The target is SdhE, a bacterial assembly factor that helps attach the FAD cofactor to succinate dehydrogenase.

Target sequence: MNSSAPVTSSSPPPTGRDENEIVDPLAARRRRLHYRSWHRGTKEADILIGGFCDKHLADWGEAEIQWYEQLLEETDVDIMAWAIGTAPVPERYQGEIMSAMQALDYLSTP

The binder is an antibody Fv with a heavy chain (HC) and a light chain (LC), each numbered sequentially.

Starting design: VH: DVQLQESGPGLVKPSQSLSLTCSVTGYSLTSNYIWSWIRQFPGNKLEWMGYINFKGKTGFNPSLKSRFSITRDTSKNQFFLKLNSVTTEDTATYYCTRGDLLNLGIQFWGQGTSVTVSS VL: DIQLTQTTSSLSASLGDRVTISCRASQDVPDRLNWYQQKPDGTVKLLIYYTDSLASGVPSRFTASGSGRDYSLAISNLEQEDIATYFCQQAKSSPRTFGGGTKLEIK

Predicted complex (target, then binder):
Amino acid sequence: MNSSAPVTSSSPPPTGRDENEIVDPLAARRRRLHYRSWHRGTKEADILIGGFCDKHLADWGEAEIQWYEQLLEETDVDIMAWAIGTAPVPERYQGEIMSAMQALDYLSTP
Amino acid sequence: DVQLQESGPGLVKPSQSLSLTCSVTGYSLTSNYIWSWIRQFPGNKLEWMGYINFKGKTGFNPSLKSRFSITRDTSKNQFFLKLNSVTTEDTATYYCTRGDLLNLGIQFWGQGTSVTVSS
Amino acid sequence: DIQLTQTTSSLSASLGDRVTISCRASQDVPDRLNWYQQKPDGTVKLLIYYTDSLASGVPSRFTASGSGRDYSLAISNLEQEDIATYFCQQAKSSPRTFGGGTKLEIK
């Protein structure tokens, strides 16, 4: 339904970028996602979302990171309800990453 | 509102098995929660005994694993403990409880049932 | 197993007082420390979870703090209904374990 082709930018990146940024462009995004996942504003959301992030973040490439960046813009009430299974997952988030979040195997065992 | 109610014999003889029932109202046992047994000995010491989760997976305190089991009947919304080969040291008040999946605390406790193991 | 020690087994205080109950773990339990109230009739209620979060319906005169191995529960402006035994409980490691309890009496 919603598809778009990327549009090539006619502007070059600004000069003066750190050369080492080109080598690992995902590192900064991983650090931001880790911080955001553990700073949700309630202890319940921190534990579920942060715990999921801790288990999976290192294994993600750019597509997974982009998906997760979009997910973390949703409310914690919604994210938690989808992960636990008390509300249906919107079609835009259905897939393997959401299935992994629903496994809940990253939570502490009693 | 969830309510938990323990039931079973108040007196059991040494070497026999203790069986208790937790009857749950207000929520299904298949809800995304952890259902547990906890006992309190004379002198107030509390001991977590084990759990059964919403998928039926169980886990037990290692001190009890060879003698203790938890089962459930989802059609009756009940879960059960069985403790084999009891001794007088198993005399306690037994509670059934519900906690959440995040292991943040045990929000709901039954009223407790007293069990004495005596000849 | 992680051992929890409540060195004060009982204490007595007057209405309106503030009391503090201590709990020390045998190893770090970073923030996975809960508090329960057991009334004389045996009923048990969660007061505090995850170090300092107030459970639903618990009056704000209950507060808690701590980190690492050392945790405390404070009760301000004591009321008659606060007669109870108070237990700490760690949820860091299986099996979950409890402190020995601190019985509070009102003079």

The site spans the target's helical residues Lys43, Glu44, Ile47, Leu48, Met80, Ile84, Gln102 and Ala103, and its tail from Leu104 to the terminal Pro110. None of these binders has been made or tested, so all structures and outcomes are computed. Each variant is compared with the parent sequence, the best design so far.

## Variant 1

LC Tyr49, a framework residue, hydrogen-bonds to target Glu44, and LC Asp52 in CDR-L2 forms a salt bridge with target Lys43. Is LC Tyr49Ser + Asp52Ile a neutral change for binding?

Prediction: No, it is detrimental. The complex cannot be modelled reliably, but serine has less reach than tyrosine and isoleucine cannot pair with a charge, so either may cost a polar contact.

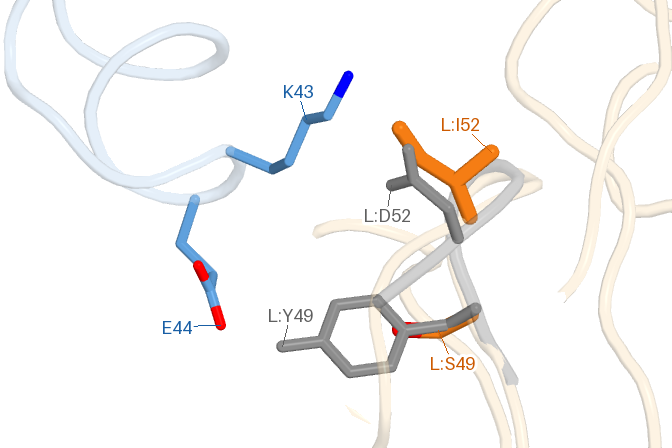
LC Tyr49Ser + Asp52Ile near target Lys43 and Glu44, with old side chains gray, new ones orange and target residues blue. These views use one predicted model apiece and draw its polar contacts as dashes; the description keeps to bonds found in a majority of the models.

## Variant 2

HC Leu29 in CDR-H1 has no lasting target contact, while HC Asn103 in CDR-H3 brushes target Ser108, Thr109 and Pro110. How does HC Leu29Ile + Asn103Ile compare with the parent sequence in affinity?

Prediction: It falls far short. No trustworthy pose emerges. Losing an amide beside the polar tail may matter, as may disturbing CDR-H1.

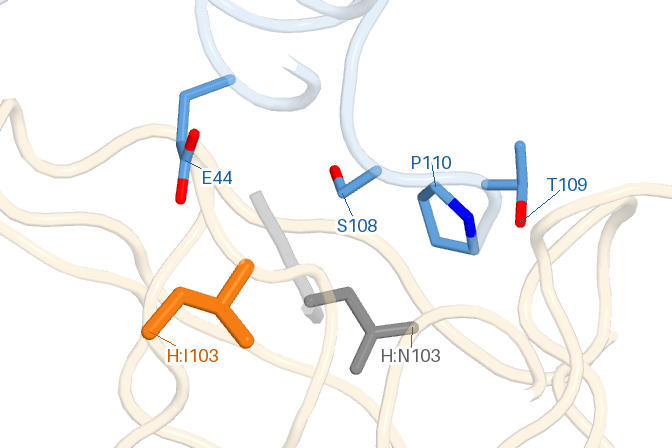
HC Asn103Ile with target Glu44, Ser108, Thr109 and Pro110.

## Variant 3

In CDR-H3, HC Leu101 grazes target Leu104 and Leu107, and HC Leu104 rests against target Glu44 and Ile47. Good or bad for binding: HC Leu101Phe + Leu104Gln?

Prediction: Bad. The binder's placement becomes uncertain. Glutamine may be too polar for target Ile47, or phenylalanine too bulky for its position.

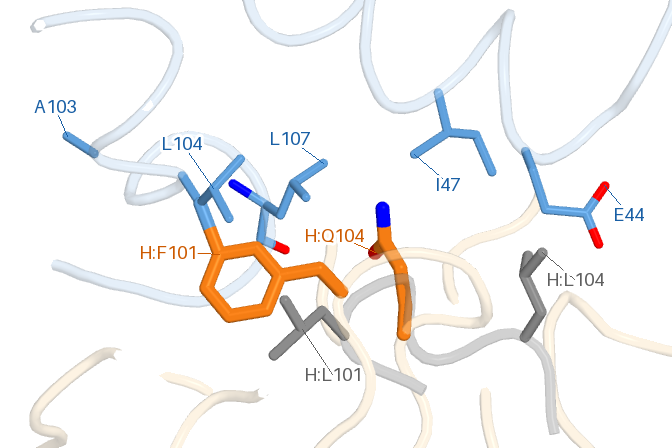
HC Leu101Phe + Leu104Gln with target Glu44, Ile47, Ala103, Leu104 and Leu107.

## Variant 4

The same leucines change again, HC Leu101 near the target's tail and HC Leu104 against its helix. In which direction does HC Leu101Pro + Leu104Val push binding?

Prediction: Downward, again without a dependable structure. Both replacements are nonpolar, so shape may be the issue: proline constrains the backbone, and valine is shorter than leucine.

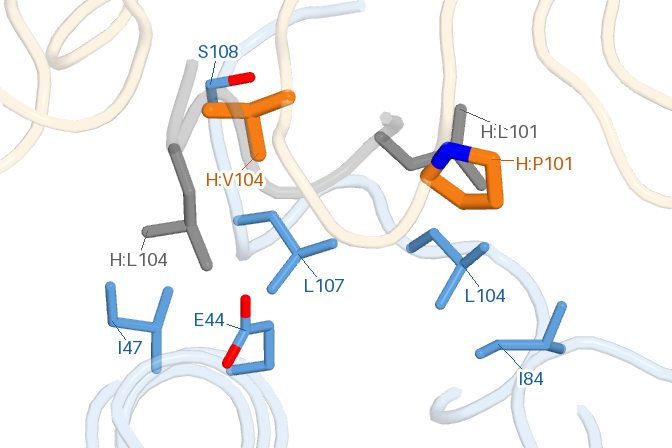
HC Leu101Pro + Leu104Val with target Glu44, Ile47, Ile84, Leu104, Leu107 and Ser108.

## Variant 5

HC Leu101 lightly touches target Leu104 and Leu107, and LC Ser94 in CDR-L3 hydrogen-bonds to the backbone of target Pro110. How would you describe the impact of HC Leu101Pro + LC Ser94Thr on binding?

Prediction: Negative, most likely. The pose is unresolved. Proline is shared with the previous variant, making it a suspect, though threonine's extra methyl could also crowd the tail.

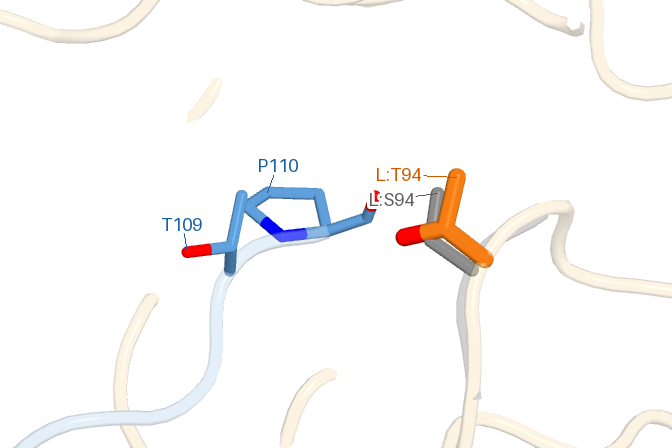
LC Ser94Thr laid onto the parent's pose, with target Thr109 and Pro110.

## Variant 6

LC Tyr49 hydrogen-bonds to target Glu44. LC Tyr50 in CDR-L2 lies against target Lys43 and Ile47, and its backbone hydrogen-bonds to Lys43. Is LC Tyr49Arg + Tyr50Phe neutral for binding?

Prediction: Yes, about neutral, and the parent stays. LC Arg49 forms a salt bridge with target Glu44, while LC Phe50 covers target Lys43, Glu44 and Ile47 without the backbone bond. The pose shifts, and HC Asn32 loses its hold on target Ile84, so gains and losses plausibly cancel.

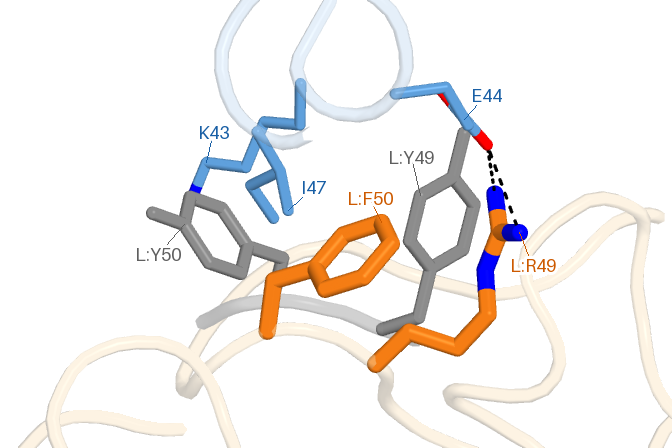
LC Tyr49Arg + Tyr50Phe with target Lys43, Glu44 and Ile47.

## Variant 7

HC Asn32 in CDR-H1 sits against target Ile84 and hydrogen-bonds to its backbone, while HC Leu101 only skims target Leu104 and Leu107. How does HC Asn32Thr + Leu101Ile compare with the parent in affinity?

Prediction: It outperforms the parent and replaces it. HC Thr32 keeps the bond and the packing, HC Ile101 settles against target Leu107, and HC Asn103 gains a hydrogen bond to target Ser108. The branched side chains may steady their loops, though their contributions cannot be separated.

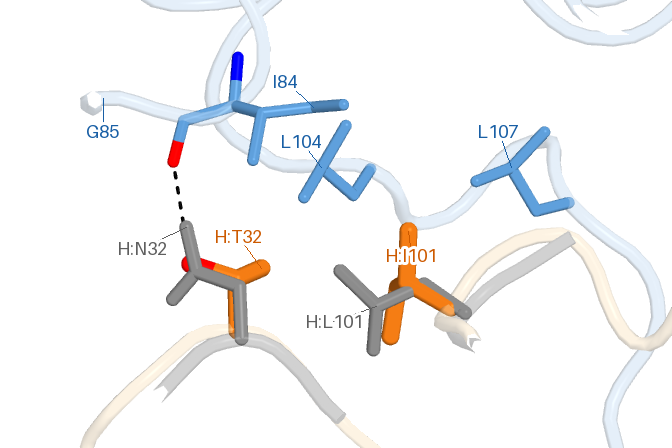
HC Asn32Thr + Leu101Ile with target Ile84, Gly85, Leu104 and Leu107.

## Variant 8

LC Ser53 in CDR-L2 hydrogen-bonds to target Lys43, and LC Arg96 in CDR-L3 leans on target Pro110. Good or bad for binding: LC Ser53Asp + Arg96Thr?

Prediction: Very good, and this becomes the parent sequence. LC Asp53 joins LC Asp52 in a salt bridge to target Lys43, and LC Thr96 still touches target Pro110. HC Asn103 now packs against target Ser108 and bonds to the Thr109 backbone, while HC Ile101 eases away from target Leu107. Better charge pairing and more room for the tail could both contribute.

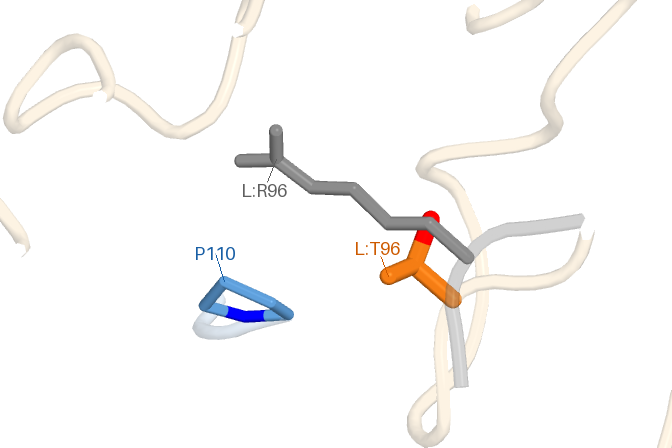
LC Arg96Thr with target Pro110.

## Variant 9

HC Asn103 lies along the target's tail, hydrogen-bonding to Ser108 and the Thr109 backbone. LC Asp53 pairs with target Lys43. In which direction does HC Asn103Ile + LC Asp53Ser push binding?

Prediction: Downward. HC Ile103 leaves the tail for target Glu44, and LC Ser53 offers a hydrogen bond in place of the salt bridge. Either loss could explain it. LC Thr96 without these partners does not sustain the parent's predicted binding.

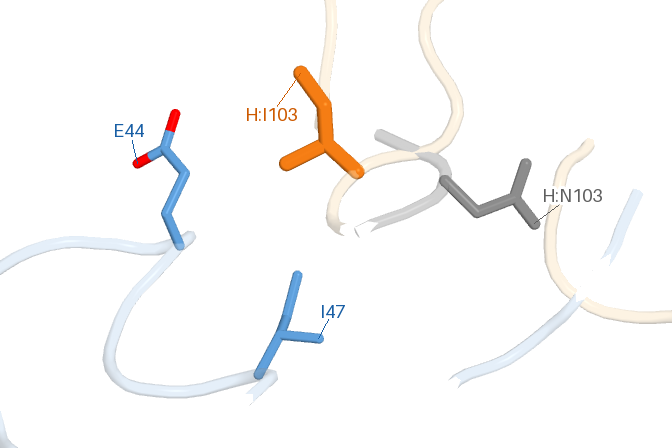
HC Asn103Ile with target Glu44 and Ile47, the parent laid onto the new pose.

## Variant 10

HC Ser36 in CDR-H1 grazes target Pro110, and HC Ile101 lightly touches target Leu104, Leu107 and Ser108. What is the impact of HC Ser36Gly + Ile101Phe on binding?

Prediction: Negative, most likely. HC Gly36 makes no lasting contact, while HC Phe101 reaches target Leu48, Ile84 and Leu107. However, HC Thr32 loses its bond to target Ile84, HC Phe54 leaves target Leu104, and LC Arg32 releases target Ser108. The ring may gain its packing by displacing others.

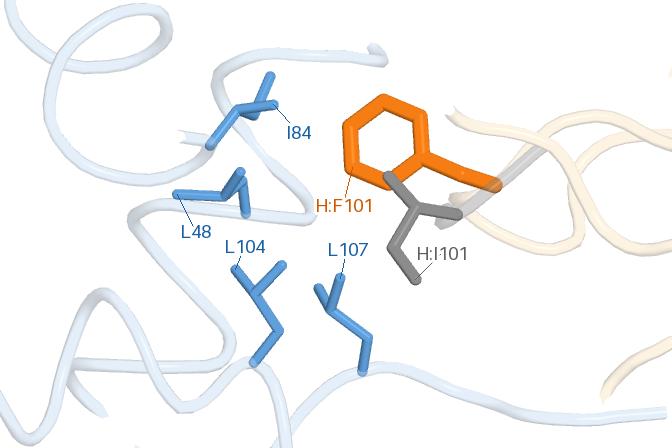
HC Ile101Phe with target Leu48, Ile84, Leu104 and Leu107.

## Variant 11

HC Thr32 bonds to the backbone of target Ile84, and LC Tyr50 covers target Lys43 and Ile47. Is HC Thr32Glu + LC Tyr50His neutral for binding?

Prediction: No, it is strongly detrimental. HC Glu32 touches target Ile84 without the bond, perhaps because a carboxylate cannot donate one. LC His50 bonds through its backbone to target Lys43 but trades Ile47 for Glu44. HC Asn103 also loses its hydrogen bonds to the tail.

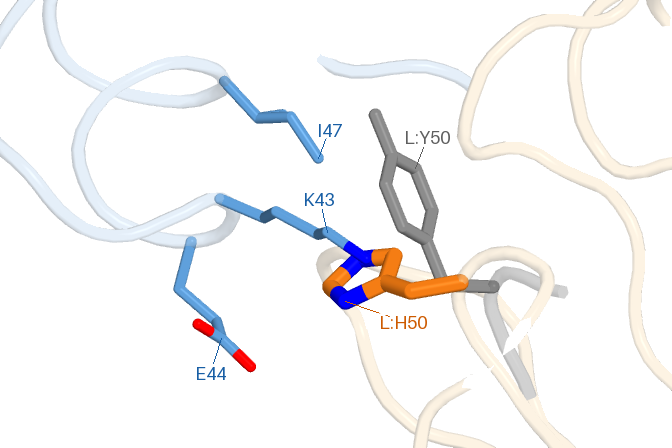
LC Tyr50His with target Lys43, Glu44 and Ile47.

## Variant 12

Again the starting points are HC Thr32, bonded to target Ile84, and LC Tyr50, over target Lys43 and Ile47. How does HC Thr32Trp + LC Tyr50Asp compare with the parent in affinity?

Prediction: It falls short. HC Trp32 meets target Ile84 but forms no hydrogen bond. LC Asp50 gives up target Ile47 and pairs with Lys43, while LC Asp52 loses that pairing. The added acid seems merely to relocate a salt bridge.

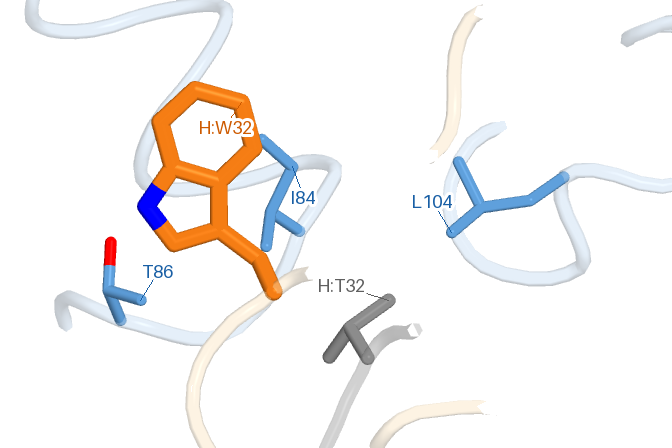
HC Thr32Trp with target Ile84, Thr86 and Leu104.

## Variant 13

HC Ile34 in CDR-H1 rests on target Pro110, and LC Arg32 in CDR-L1 hydrogen-bonds to target Ser108. Good or bad for binding: HC Ile34Val + LC Arg32Ile?

Prediction: Very bad. HC Val34 still reaches target Pro110, but LC Ile32 has no stable contact. The hydrogen bonds from HC Asn103 to target Ser108, LC Ser94 to target Pro110 and HC Thr32 to target Ile84 also disappear, suggesting that these polar contacts support one another.

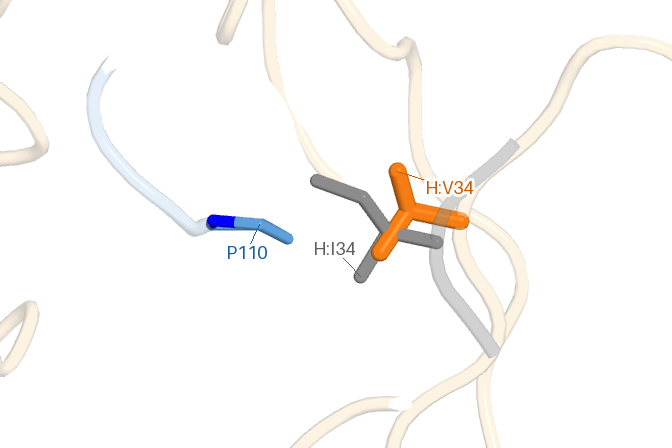
HC Ile34Val with target Pro110.

## Variant 14

HC Thr32 bonds to the backbone of target Ile84, and HC Asn103 to target Ser108 and the Thr109 backbone. In which direction does HC Thr32Pro + Asn103Asp push binding?

Prediction: Sharply downward. HC Pro32 keeps only the packing, and HC Asp103 is left with a hydrogen bond to target Thr109. LC Ser94 releases target Pro110. Both substitutions remove hydrogen-bond donors, a likely cause.

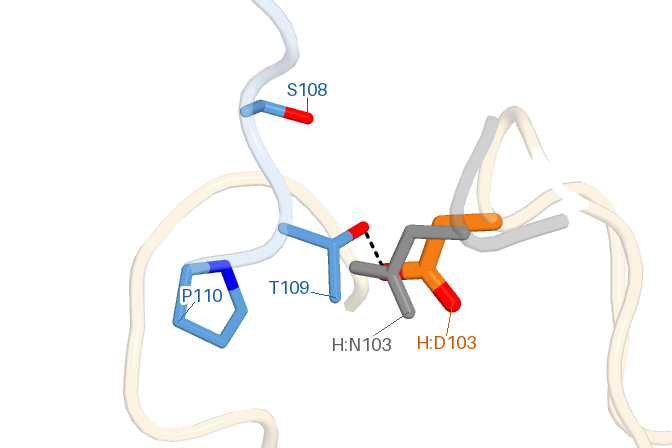
HC Asn103Asp with target Ser108, Thr109 and Pro110.

## Variant 15

HC Phe54 in CDR-H2 lies against target Leu104, and LC Thr96 against target Pro110. How would you describe the impact of HC Phe54Val + LC Thr96Glu on binding?

Prediction: Strongly negative, most likely. No reliable arrangement is found. Valine may not reach target Leu104, and glutamate may repel the terminal carboxylate of target Pro110.

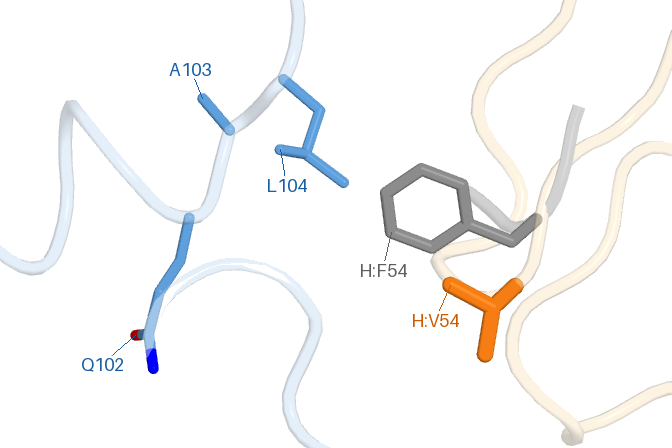
HC Phe54Val with target Gln102, Ala103 and Leu104.

## Variant 16

LC Tyr49 now only brushes target Glu44, while LC Ser94 bonds to the backbone of target Pro110. Is LC Tyr49Lys + Ser94Asn neutral for binding?

Prediction: No, it is strongly detrimental. LC Lys49 finds no lasting partner, and LC Asn94 merely grazes target Ser108 and Pro110. HC Thr32 and HC Asn103 lose their hydrogen bonds too. The larger amide may unseat the tail, though lysine could share the blame.

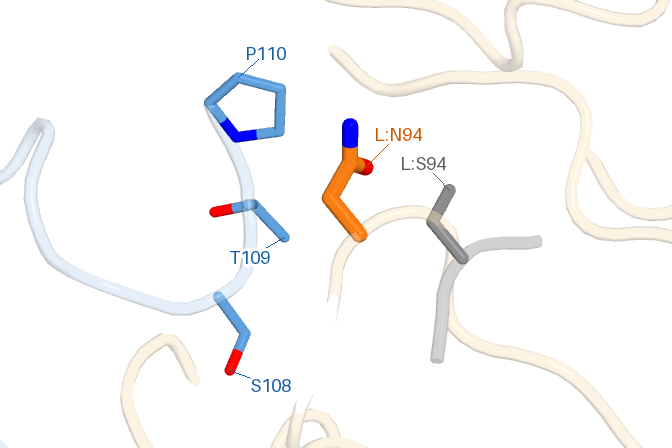
LC Ser94Asn with target Ser108, Thr109 and Pro110.

## What the target asks of a binder

The best design is variant 8, carrying HC Asn32Thr + Leu101Ile and LC Ser53Asp + Arg96Thr. It is predicted to bind far better than the start, with a confidently modelled interface.

Final design: VH: DVQLQESGPGLVKPSQSLSLTCSVTGYSLTSTYIWSWIRQFPGNKLEWMGYINFKGKTGFNPSLKSRFSITRDTSKNQFFLKLNSVTTEDTATYYCTRGDILNLGIQFWGQGTSVTVSS VL: DIQLTQTTSSLSASLGDRVTISCRASQDVPDRLNWYQQKPDGTVKLLIYYTDDLASGVPSRFTASGSGRDYSLAISNLEQEDIATYFCQQAKSSPTTFGGGTKLEIK

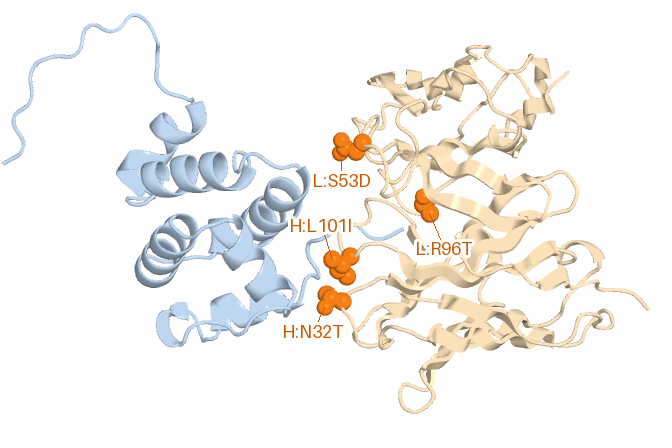
The final complex, with the target pale blue, the binder pale orange and side chains that differ from the start as orange spheres.

Because substitutions came in pairs, individual preferences remain inferences. At the target's tail, the predictions favor hydrogen-bond donors: HC Asn103 for Ser108 and Thr109, LC Arg32 for Ser108, and a small LC Ser94 for the Pro110 backbone. HC Ile34, HC Trp48 and a compact, uncharged LC Thr96 enclose that proline.

Elsewhere, they favor acidic LC Asp52 and Asp53 at target Lys43, an aromatic ring at LC 50 over target Ile47, and a small donor such as HC Thr32 at target Ile84. Nonpolar packing comes from HC Leu102 on target Leu48 and Leu107, HC Leu104 on target Ile47, and HC Phe54 on target Leu104.

The predictions argue against proline or phenylalanine in place of isoleucine at HC 101, against acids beside the tail, and against new contacts that come at the cost of the hydrogen bonds holding target Ile84 and the tail.